Substitutions in a minibinder directed at a RidA family protein

The target was a RidA family protein with the sequence: MRRLIGSGAPWEAQVGYSRAVRVGNVVQVAGTTATVNGAVVGVNDAYEQTRVALEIIRAALEDAGARLEDVVRTRMFVTDIARWEEVGRAHGEVFGDIRPAATMVQVAGLIDPAHLVEIEAEAIVS

The starting design was a 69-residue minibinder: QTLEERIAAMTDEERVELAKELVELYRQGDFAPELAKALAYAIKASSGKAKDEVRKLVMEAYNIYRRAQ

Predicted starting complex, target first:
Amino acid sequence: MRRLIGSGAPWEAQVGYSRAVRVGNVVQVAGTTATVNGAVVGVNDAYEQTRVALEIIRAALEDAGARLEDVVRTRMFVTDIARWEEVGRAHGEVFGDIRPAATMVQVAGLIDPAHLVEIEAEAIVS
Amino acid sequence: QTLEERIAAMTDEERVELAKELVELYRQGDFAPELAKALAYAIKASSGKAKDEVRKLVMEAYNIYRRAQ
């Protein structure tokens, strides 16, 4: 069974994407930034943006019937790789005991110039 | 004085109280974009345990907003 998890964002229908998609026991969480009702939370703070993005991912997982403990993969897209320790610290605080396979890479840009990090995740519910 | 400057001039305790008030407005269904900006300014200016508390309140507001959609 294929379930689409939405967040109500207008771009979901226009661009054709979901906050997360669940198929069977697999959940794919869309690329997530530290954005709350259109406001970037943690401007100039890569640690804070990572923490908030991961909490938004947690909410999406919950809506899909999953938990952070089910996460097997994260990908972190950053605008400044030199700040990897800030991003890594926040990721480690959340995933220190879960230890998903992780990727962090620098990208040329994210949609909002204030975005320092965007994170996607995959979970497998046991 | 801008909204950001006013919030930055608060104490950490005052910013926690502001965030609580903003969450209450969210519970009443008020999702004006200025409220999300105020939450963002409050967490930006906060430190230590207060920052952790404001972050919890930001996430509470996010969950209220998300579920109302």

All structures and outcomes described here were computational predictions, and none was measured experimentally.

The first trial changed binder Ala61, a helix 4 residue with no steady target contact, to Ser. After this substitution, the binder was predicted to bind far more tightly. Ser61 only grazed target Val36, but binder Val58 now also packed against that valine. A better seating of the helix on this target loop may have contributed, although such modest changes hardly explained the size of the gain. The variant became the template, the best design so far and the basis for further substitutions.

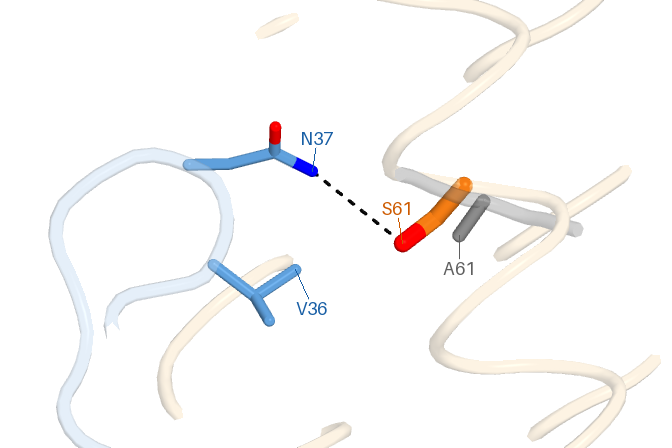
Ala61 to Ser beside target Val36 and Asn37, with the old side chain gray, the new one orange and target residues blue. In every panel, a dashed line is a polar contact in that particular model; a bond that most other predictions lack is treated as absent in the text.

Arg55 in helix 4 of the binder formed a salt bridge with target Glu48 and lay near the like-charged target Arg51. When Lys was tried in its place, modelled binding dropped sharply. No reliable bound arrangement emerged, so the cause was unclear, but retaining the positive charge was evidently not enough.

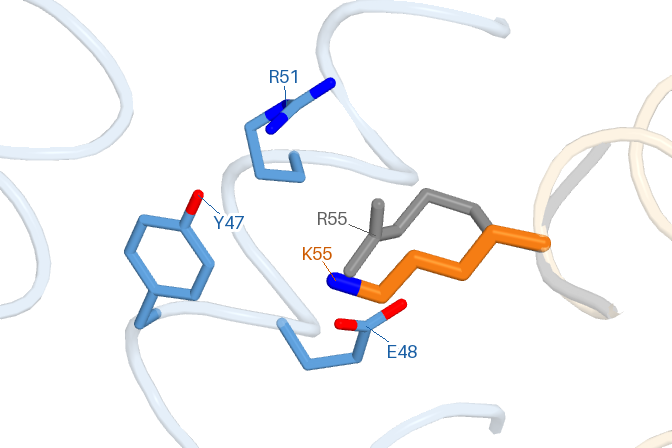
Arg55 to Lys, overlaid on the template's pose, near target Tyr47, Glu48 and Arg51.

The third trial changed Ala36, which rested against target Asn37 from helix 3, to Trp. Our calculations indicated that this strongly disfavored complex formation. The binder could not be placed with confidence, plausibly because an indole ring did not fit where a methyl group had been.

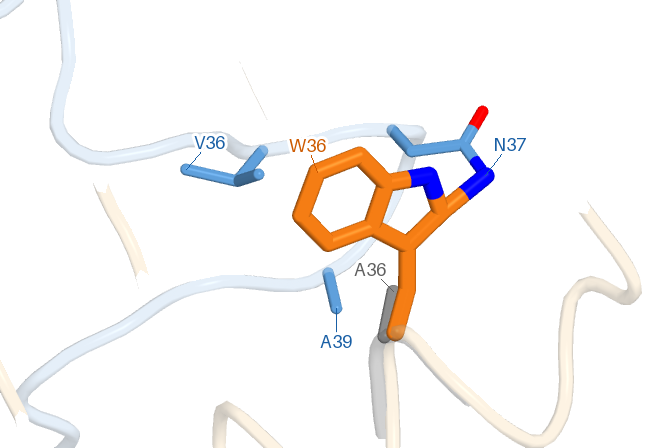
Ala36 to Trp, with target Val36, Asn37 and Ala39.

Lys51 to Ala shortened a helix 4 side chain that brushed target Asp45 and Glu48. For this substitution, we noted weaker predicted affinity. Ala51 made no persistent contact, suggesting that the lysine had offered useful attraction to the two carboxylates even without a salt bridge.

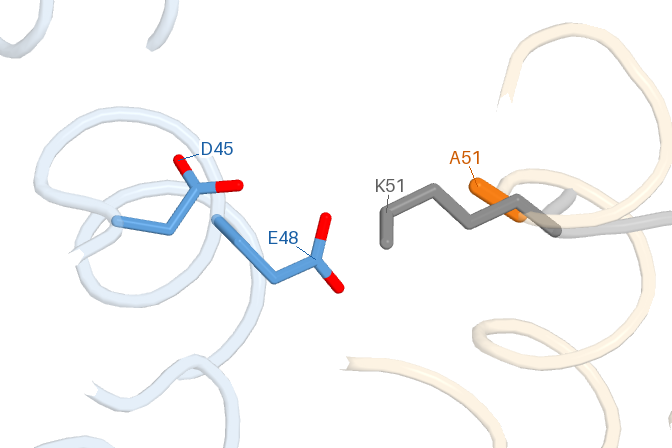
Lys51 to Ala, near target Asp45 and Glu48.

Lys44 to Asp reversed the charge of a helix 3 residue that had no stable contact with the target. After this change, the binder was expected to bind more tightly. Asp44 packed against target Gly42 and hydrogen-bonded to the target backbone at Gly42 and Val43, while the backbone of binder Ser61 gained a hydrogen bond to target Asn37. A carboxylate can accept hydrogen bonds from a loop's exposed amides, as lysine cannot, which probably explained the gain. Asp44 joined Ser61 in the template.

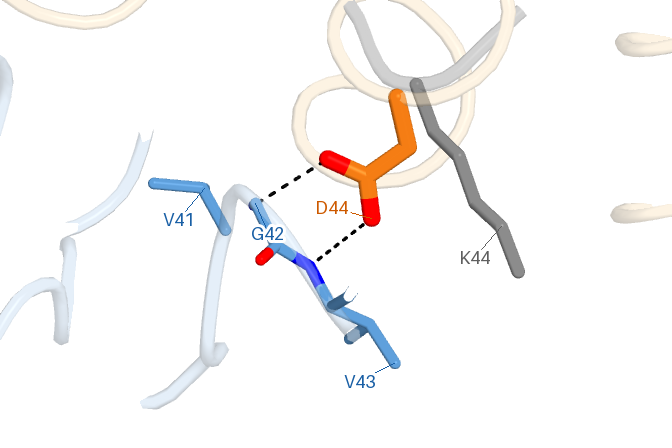
Lys44 to Asp, alongside target Val41, Gly42 and Val43.

The sixth trial combined Ala40 to Tyr in helix 3 with Ser61 to Ala and Tyr62 to Arg in helix 4. Ala40 had touched target Val41, Ser61 had hydrogen-bonded to target Asn37, and Tyr62 had lain against target Val36 and Ile56. With all three tried together, computed binding fell steeply, and no dependable pose remained. Crowding, lost hydrogen bonding and a charge placed against nonpolar residues were all possible causes, which this trial could not separate.

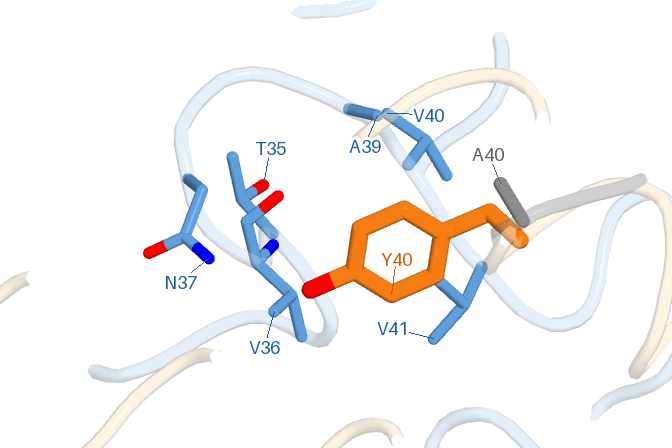
Ala40 to Tyr, overlaid on the template's pose, near target Val36, Asn37, Val40 and Val41.

Binder Ala36, in contact with target Asn37, was next changed to Ile. The calculations indicated that complex formation became much less favorable. Ile36 reached target Val36 and Ala39 as well as Asn37, but hydrogen bonds were lost from binder Asp44 to target Val43 and from the Ser61 backbone to target Asn37. The branched side chain appeared to make room for itself at its neighbors' expense.

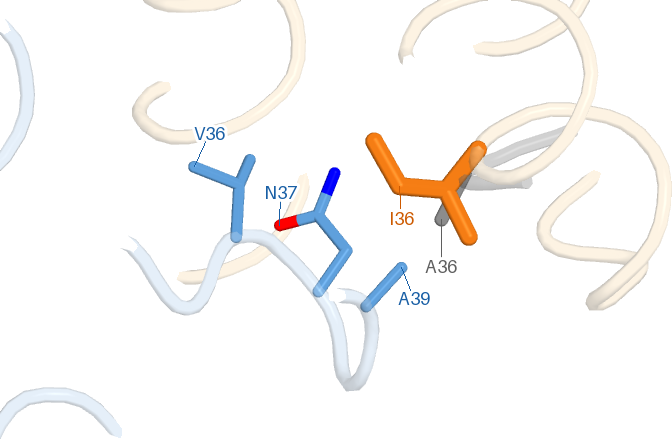
Ala36 to Ile, with target Val36, Asn37 and Ala39.

Met59 to Arg altered a helix 4 residue that packed against target Glu55 and Ile56. Here we noted a large loss of predicted affinity, with no well-defined complex. Although arginine could in principle have paired with the glutamate, its charged group may have been poorly accommodated beside the isoleucine.

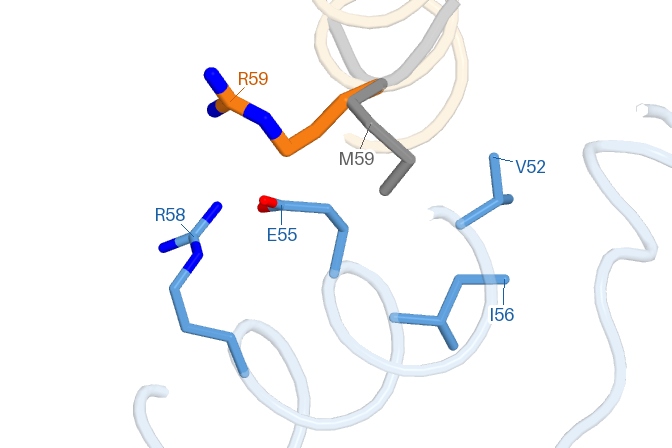
Met59 to Arg, overlaid on the template's pose, near target Val52, Glu55, Ile56 and Arg58.

In the ninth trial, Phe replaced binder Ala36 against target Asn37. After this substitution, the binder was predicted to bind far more loosely. The ring touched target Val36 and Asn37, but binder Tyr26 and Val58 lost their packing on that loop, and Ser61 lost its backbone hydrogen bond to it. The added bulk probably wedged the surfaces apart.

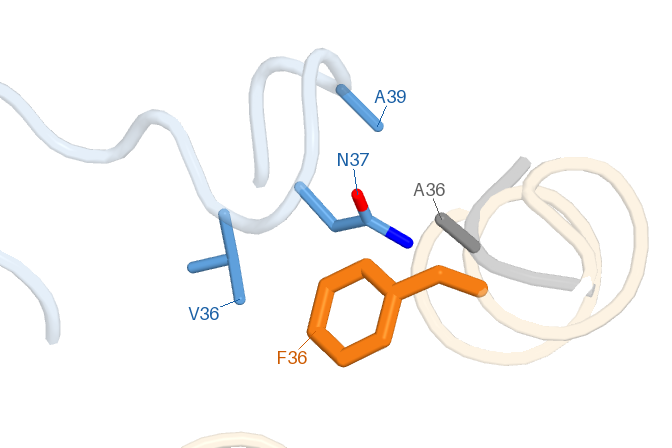
Ala36 to Phe, with target Val36, Asn37 and Ala39.

The tenth trial combined Ile43 to Phe in helix 3 with Met59 to Leu and Tyr65 to Gln in helix 4. Ile43 had contacted target Val41 and Glu48, Met59 target Glu55 and Ile56, and Tyr65 target Gly8 and Asn37. When this set was tried, modelled binding rose. Phe43 lay against target Gly42 and Glu48, Leu59 against target Glu55 and Gln65 against target Asn37, although binder Tyr26 no longer packed on that asparagine. A flat ring may have suited the exposed backbone at glycine, but no single substitution could be credited. All three entered the template.

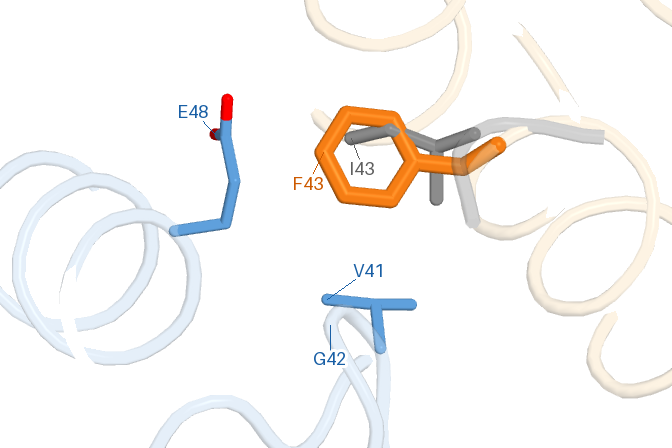
Ile43 to Phe, beside target Val41, Gly42 and Glu48.

Arg66 to Asn replaced a helix 4 residue that touched target Ser7 and formed a salt bridge with target Asp63. Our calculations indicated that this disfavored complex formation. Asn66 kept the Ser7 contact and hydrogen-bonded to Asp63, while binder Arg67 took over the salt bridge. The relocated ion pair apparently did not make up for the original.

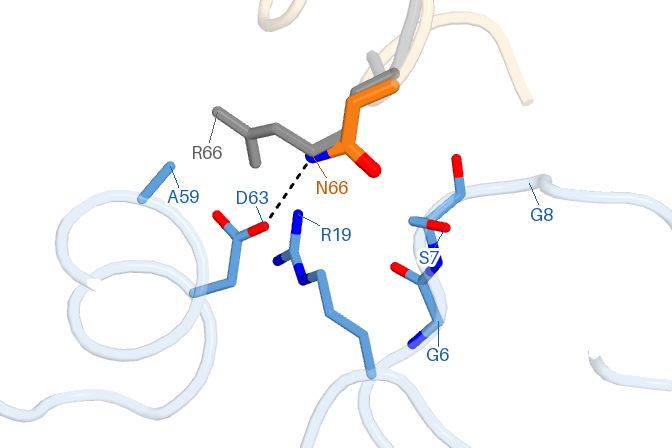
Arg66 to Asn, with target residues including Ser7, Arg19 and Asp63.

The same arginine, with its contacts to target Ser7 and Asp63, was then changed to His. We noted that this weakened the predicted affinity. His66 packed against Ser7 and hydrogen-bonded to its backbone and to Asp63, and binder Gln65 gained a hydrogen bond to target Asn37. Histidine is mostly neutral, so the loss probably reflected the missing charge opposite the aspartate.

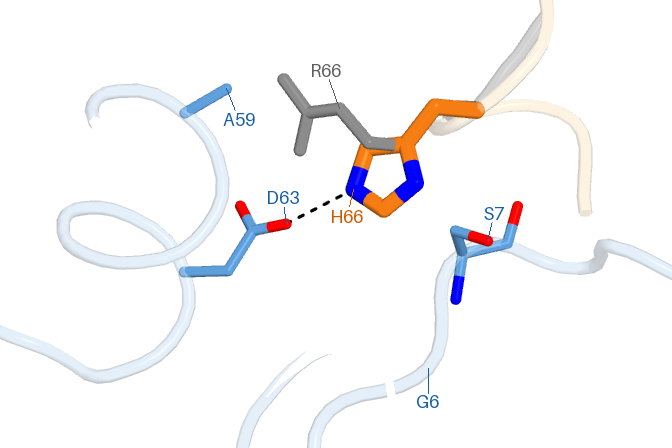
Arg66 to His, near target Gly6, Ser7, Ala59 and Asp63.

Ala36 to His put a polar ring where the binder's methyl group had met target Asn37. After this change, much looser binding was predicted. His36 retained that contact, binder Phe43 reached target Val41, and Gln65 hydrogen-bonded to Asn37, but binder Ala40 lost its packing on Val41. Since polar and nonpolar replacements fared alike, size seemed the common difficulty.

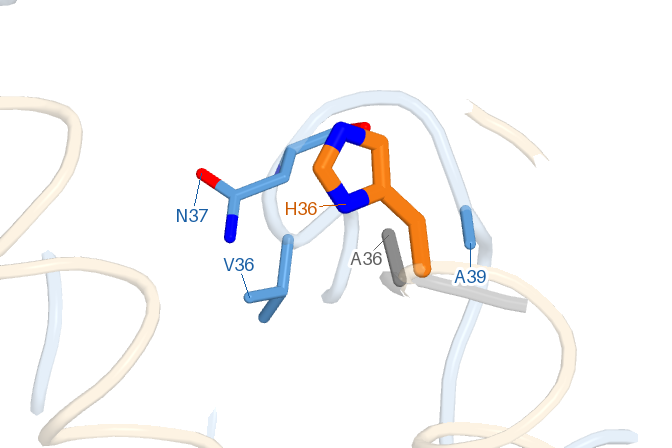
Ala36 to His, with target Val36, Asn37 and Ala39.

In the template, Arg55 paired with target Glu48 and packed against target Arg51 despite their like charges. When Val was tried there, computed binding held roughly steady. Val55 only skimmed target Arg51 and Val52, but binder Asp52 formed a salt bridge with Arg51, and binder Phe43 reached target Val41. These contacts, with relief of the charge repulsion, may have offset the lost ion pair. The template kept Arg55.

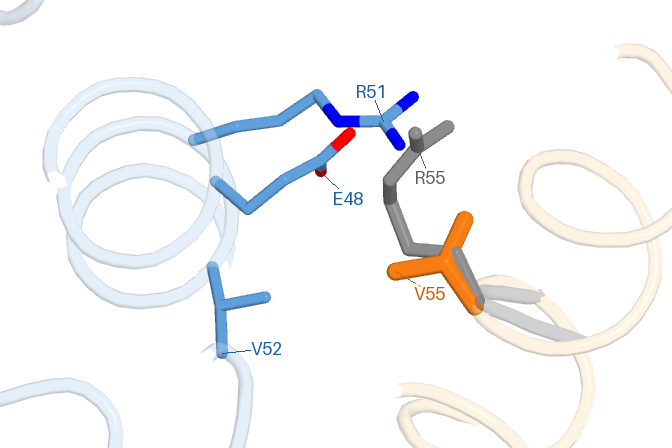
Arg55 to Val, near target Glu48, Arg51 and Val52.

Arg55 to Gly removed altogether the side chain that met target Glu48 and Arg51. According to the calculations, this made complex formation less favorable. Gly55 had no steady contact, and binder Arg66 stopped packing against target Ser7. Unlike valine, glycine brought no compensating interactions, and its flexibility may have loosened helix 4.

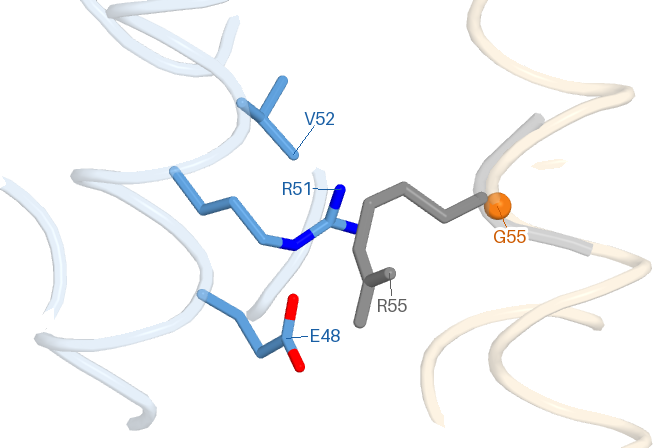
Arg55 to Gly, near target Glu48, Arg51 and Val52.

Ala40 to Ile enlarged the helix 3 residue resting on target Val41. For this variant, we noted much weaker predicted affinity. Ile40 still touched Val41, and binder Arg66 gained contact with target Ala59. However, binder Phe43 shifted from target Gly42 to Val41, and Asp44 lost both its packing and its hydrogen bond at Gly42. The larger residue probably displaced the helix from the loop.

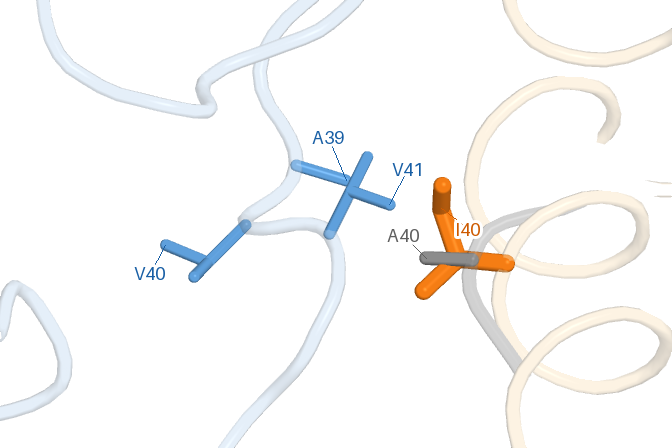
Ala40 to Ile, beside target Ala39, Val40 and Val41.

Binder Ser61, which hydrogen-bonded to target Asn37 through both backbone and side chain, was changed to Asn. After this substitution, the binder was expected to bind far more loosely. Asn61 kept only the backbone bond, and binder Arg66 lost its packing on target Ser7, although Phe43 and Val58 reached target Val41 and Gln65 hydrogen-bonded to Asn37. A compact hydroxyl apparently fitted here better than a longer amide.

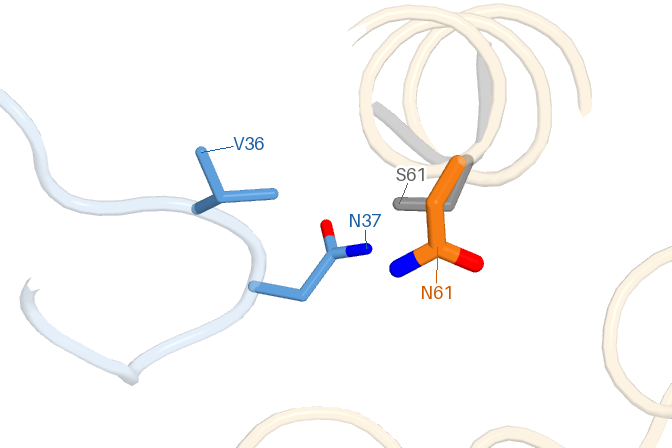
Ser61 to Asn, beside target Val36 and Asn37.

Ala32 lay in a binder loop without lasting target contact. When Ser was tried there, modelled binding stayed about the same. Ser32 also remained clear of the target, which presumably left its hydroxyl with little influence, and the substitution was not retained.

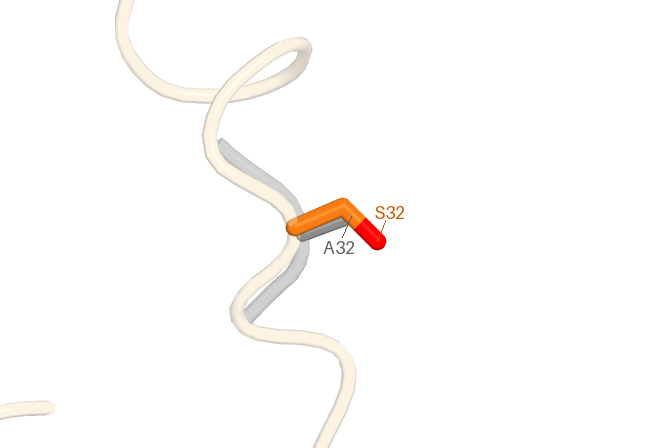
Ala32 to Ser, with no target residue near enough to be drawn.

Ala40 to Tyr was then made on its own, at the binder's contact with target Val41. Our calculations indicated that it strongly disfavored complex formation. No trustworthy pose was obtained, consistent with the shortage of space inferred for isoleucine. This substitution could have sufficed for the loss in the sixth trial, although that did not show its companions to be harmless.

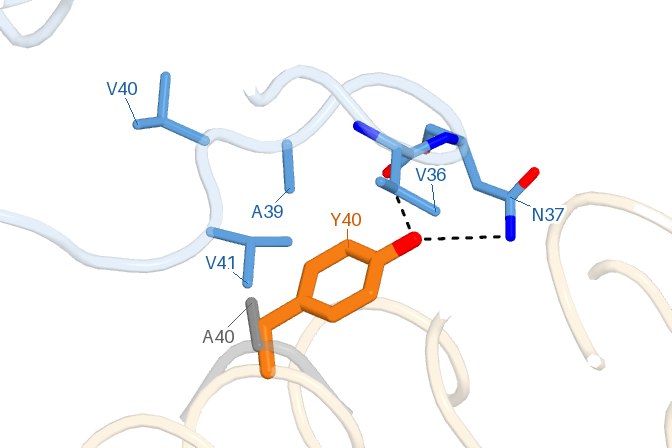
Ala40 to Tyr, with target Val36, Asn37, Ala39, Val40 and Val41.

The best design overall was the template from the tenth trial, which carried Ile43 to Phe, Lys44 to Asp, Met59 to Leu, Ala61 to Ser and Tyr65 to Gln. It was predicted to bind far better than the starting design, and its interface was modelled with confidence.

Its sequence was: QTLEERIAAMTDEERVELAKELVELYRQGDFAPELAKALAYAFDASSGKAKDEVRKLVLESYNIQRRAQ

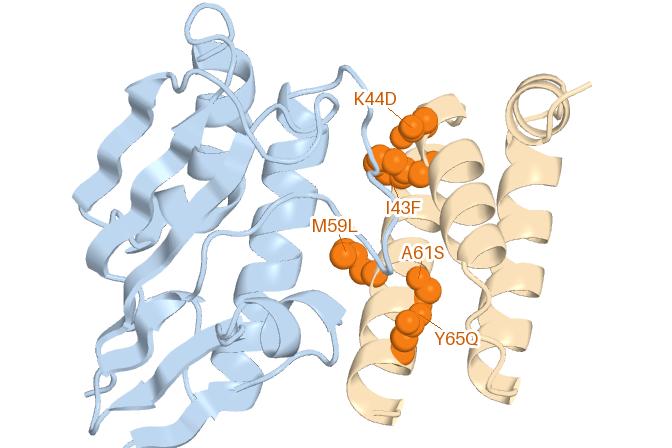
The whole final complex, with the target pale blue, the binder pale orange and side chains that differ from the start as orange spheres.

Taken together, the predictions favored a binder whose helices 3 and 4 fitted closely against the target loop from Val36 to Val43. This called for small side chains at binder positions 36 and 40, where alanine far outperformed every larger residue tried, a serine at 61 to hydrogen-bond with target Asn37, and an aspartate at 44 to engage the backbone of target Gly42. Binder Tyr26 and Gln65 also met Asn37, while Val58 and Tyr62 supplied nonpolar packing on target Val36 and Ile56, respectively. Phe43, Leu59 and Gln65 were supported only as a group.

Beyond that loop, the predictions favored positive charges opposite the target's acidic residues, with binder Lys51 near Glu48 and binder Arg66 paired with Asp63. Position 55 accepted arginine or valine but not lysine or glycine, so charge alone was a poor guide there. The models also argued against arginine at 59, asparagine at 61 and, most consistently, added bulk at 36 or 40, even where a larger side chain touched more of the target.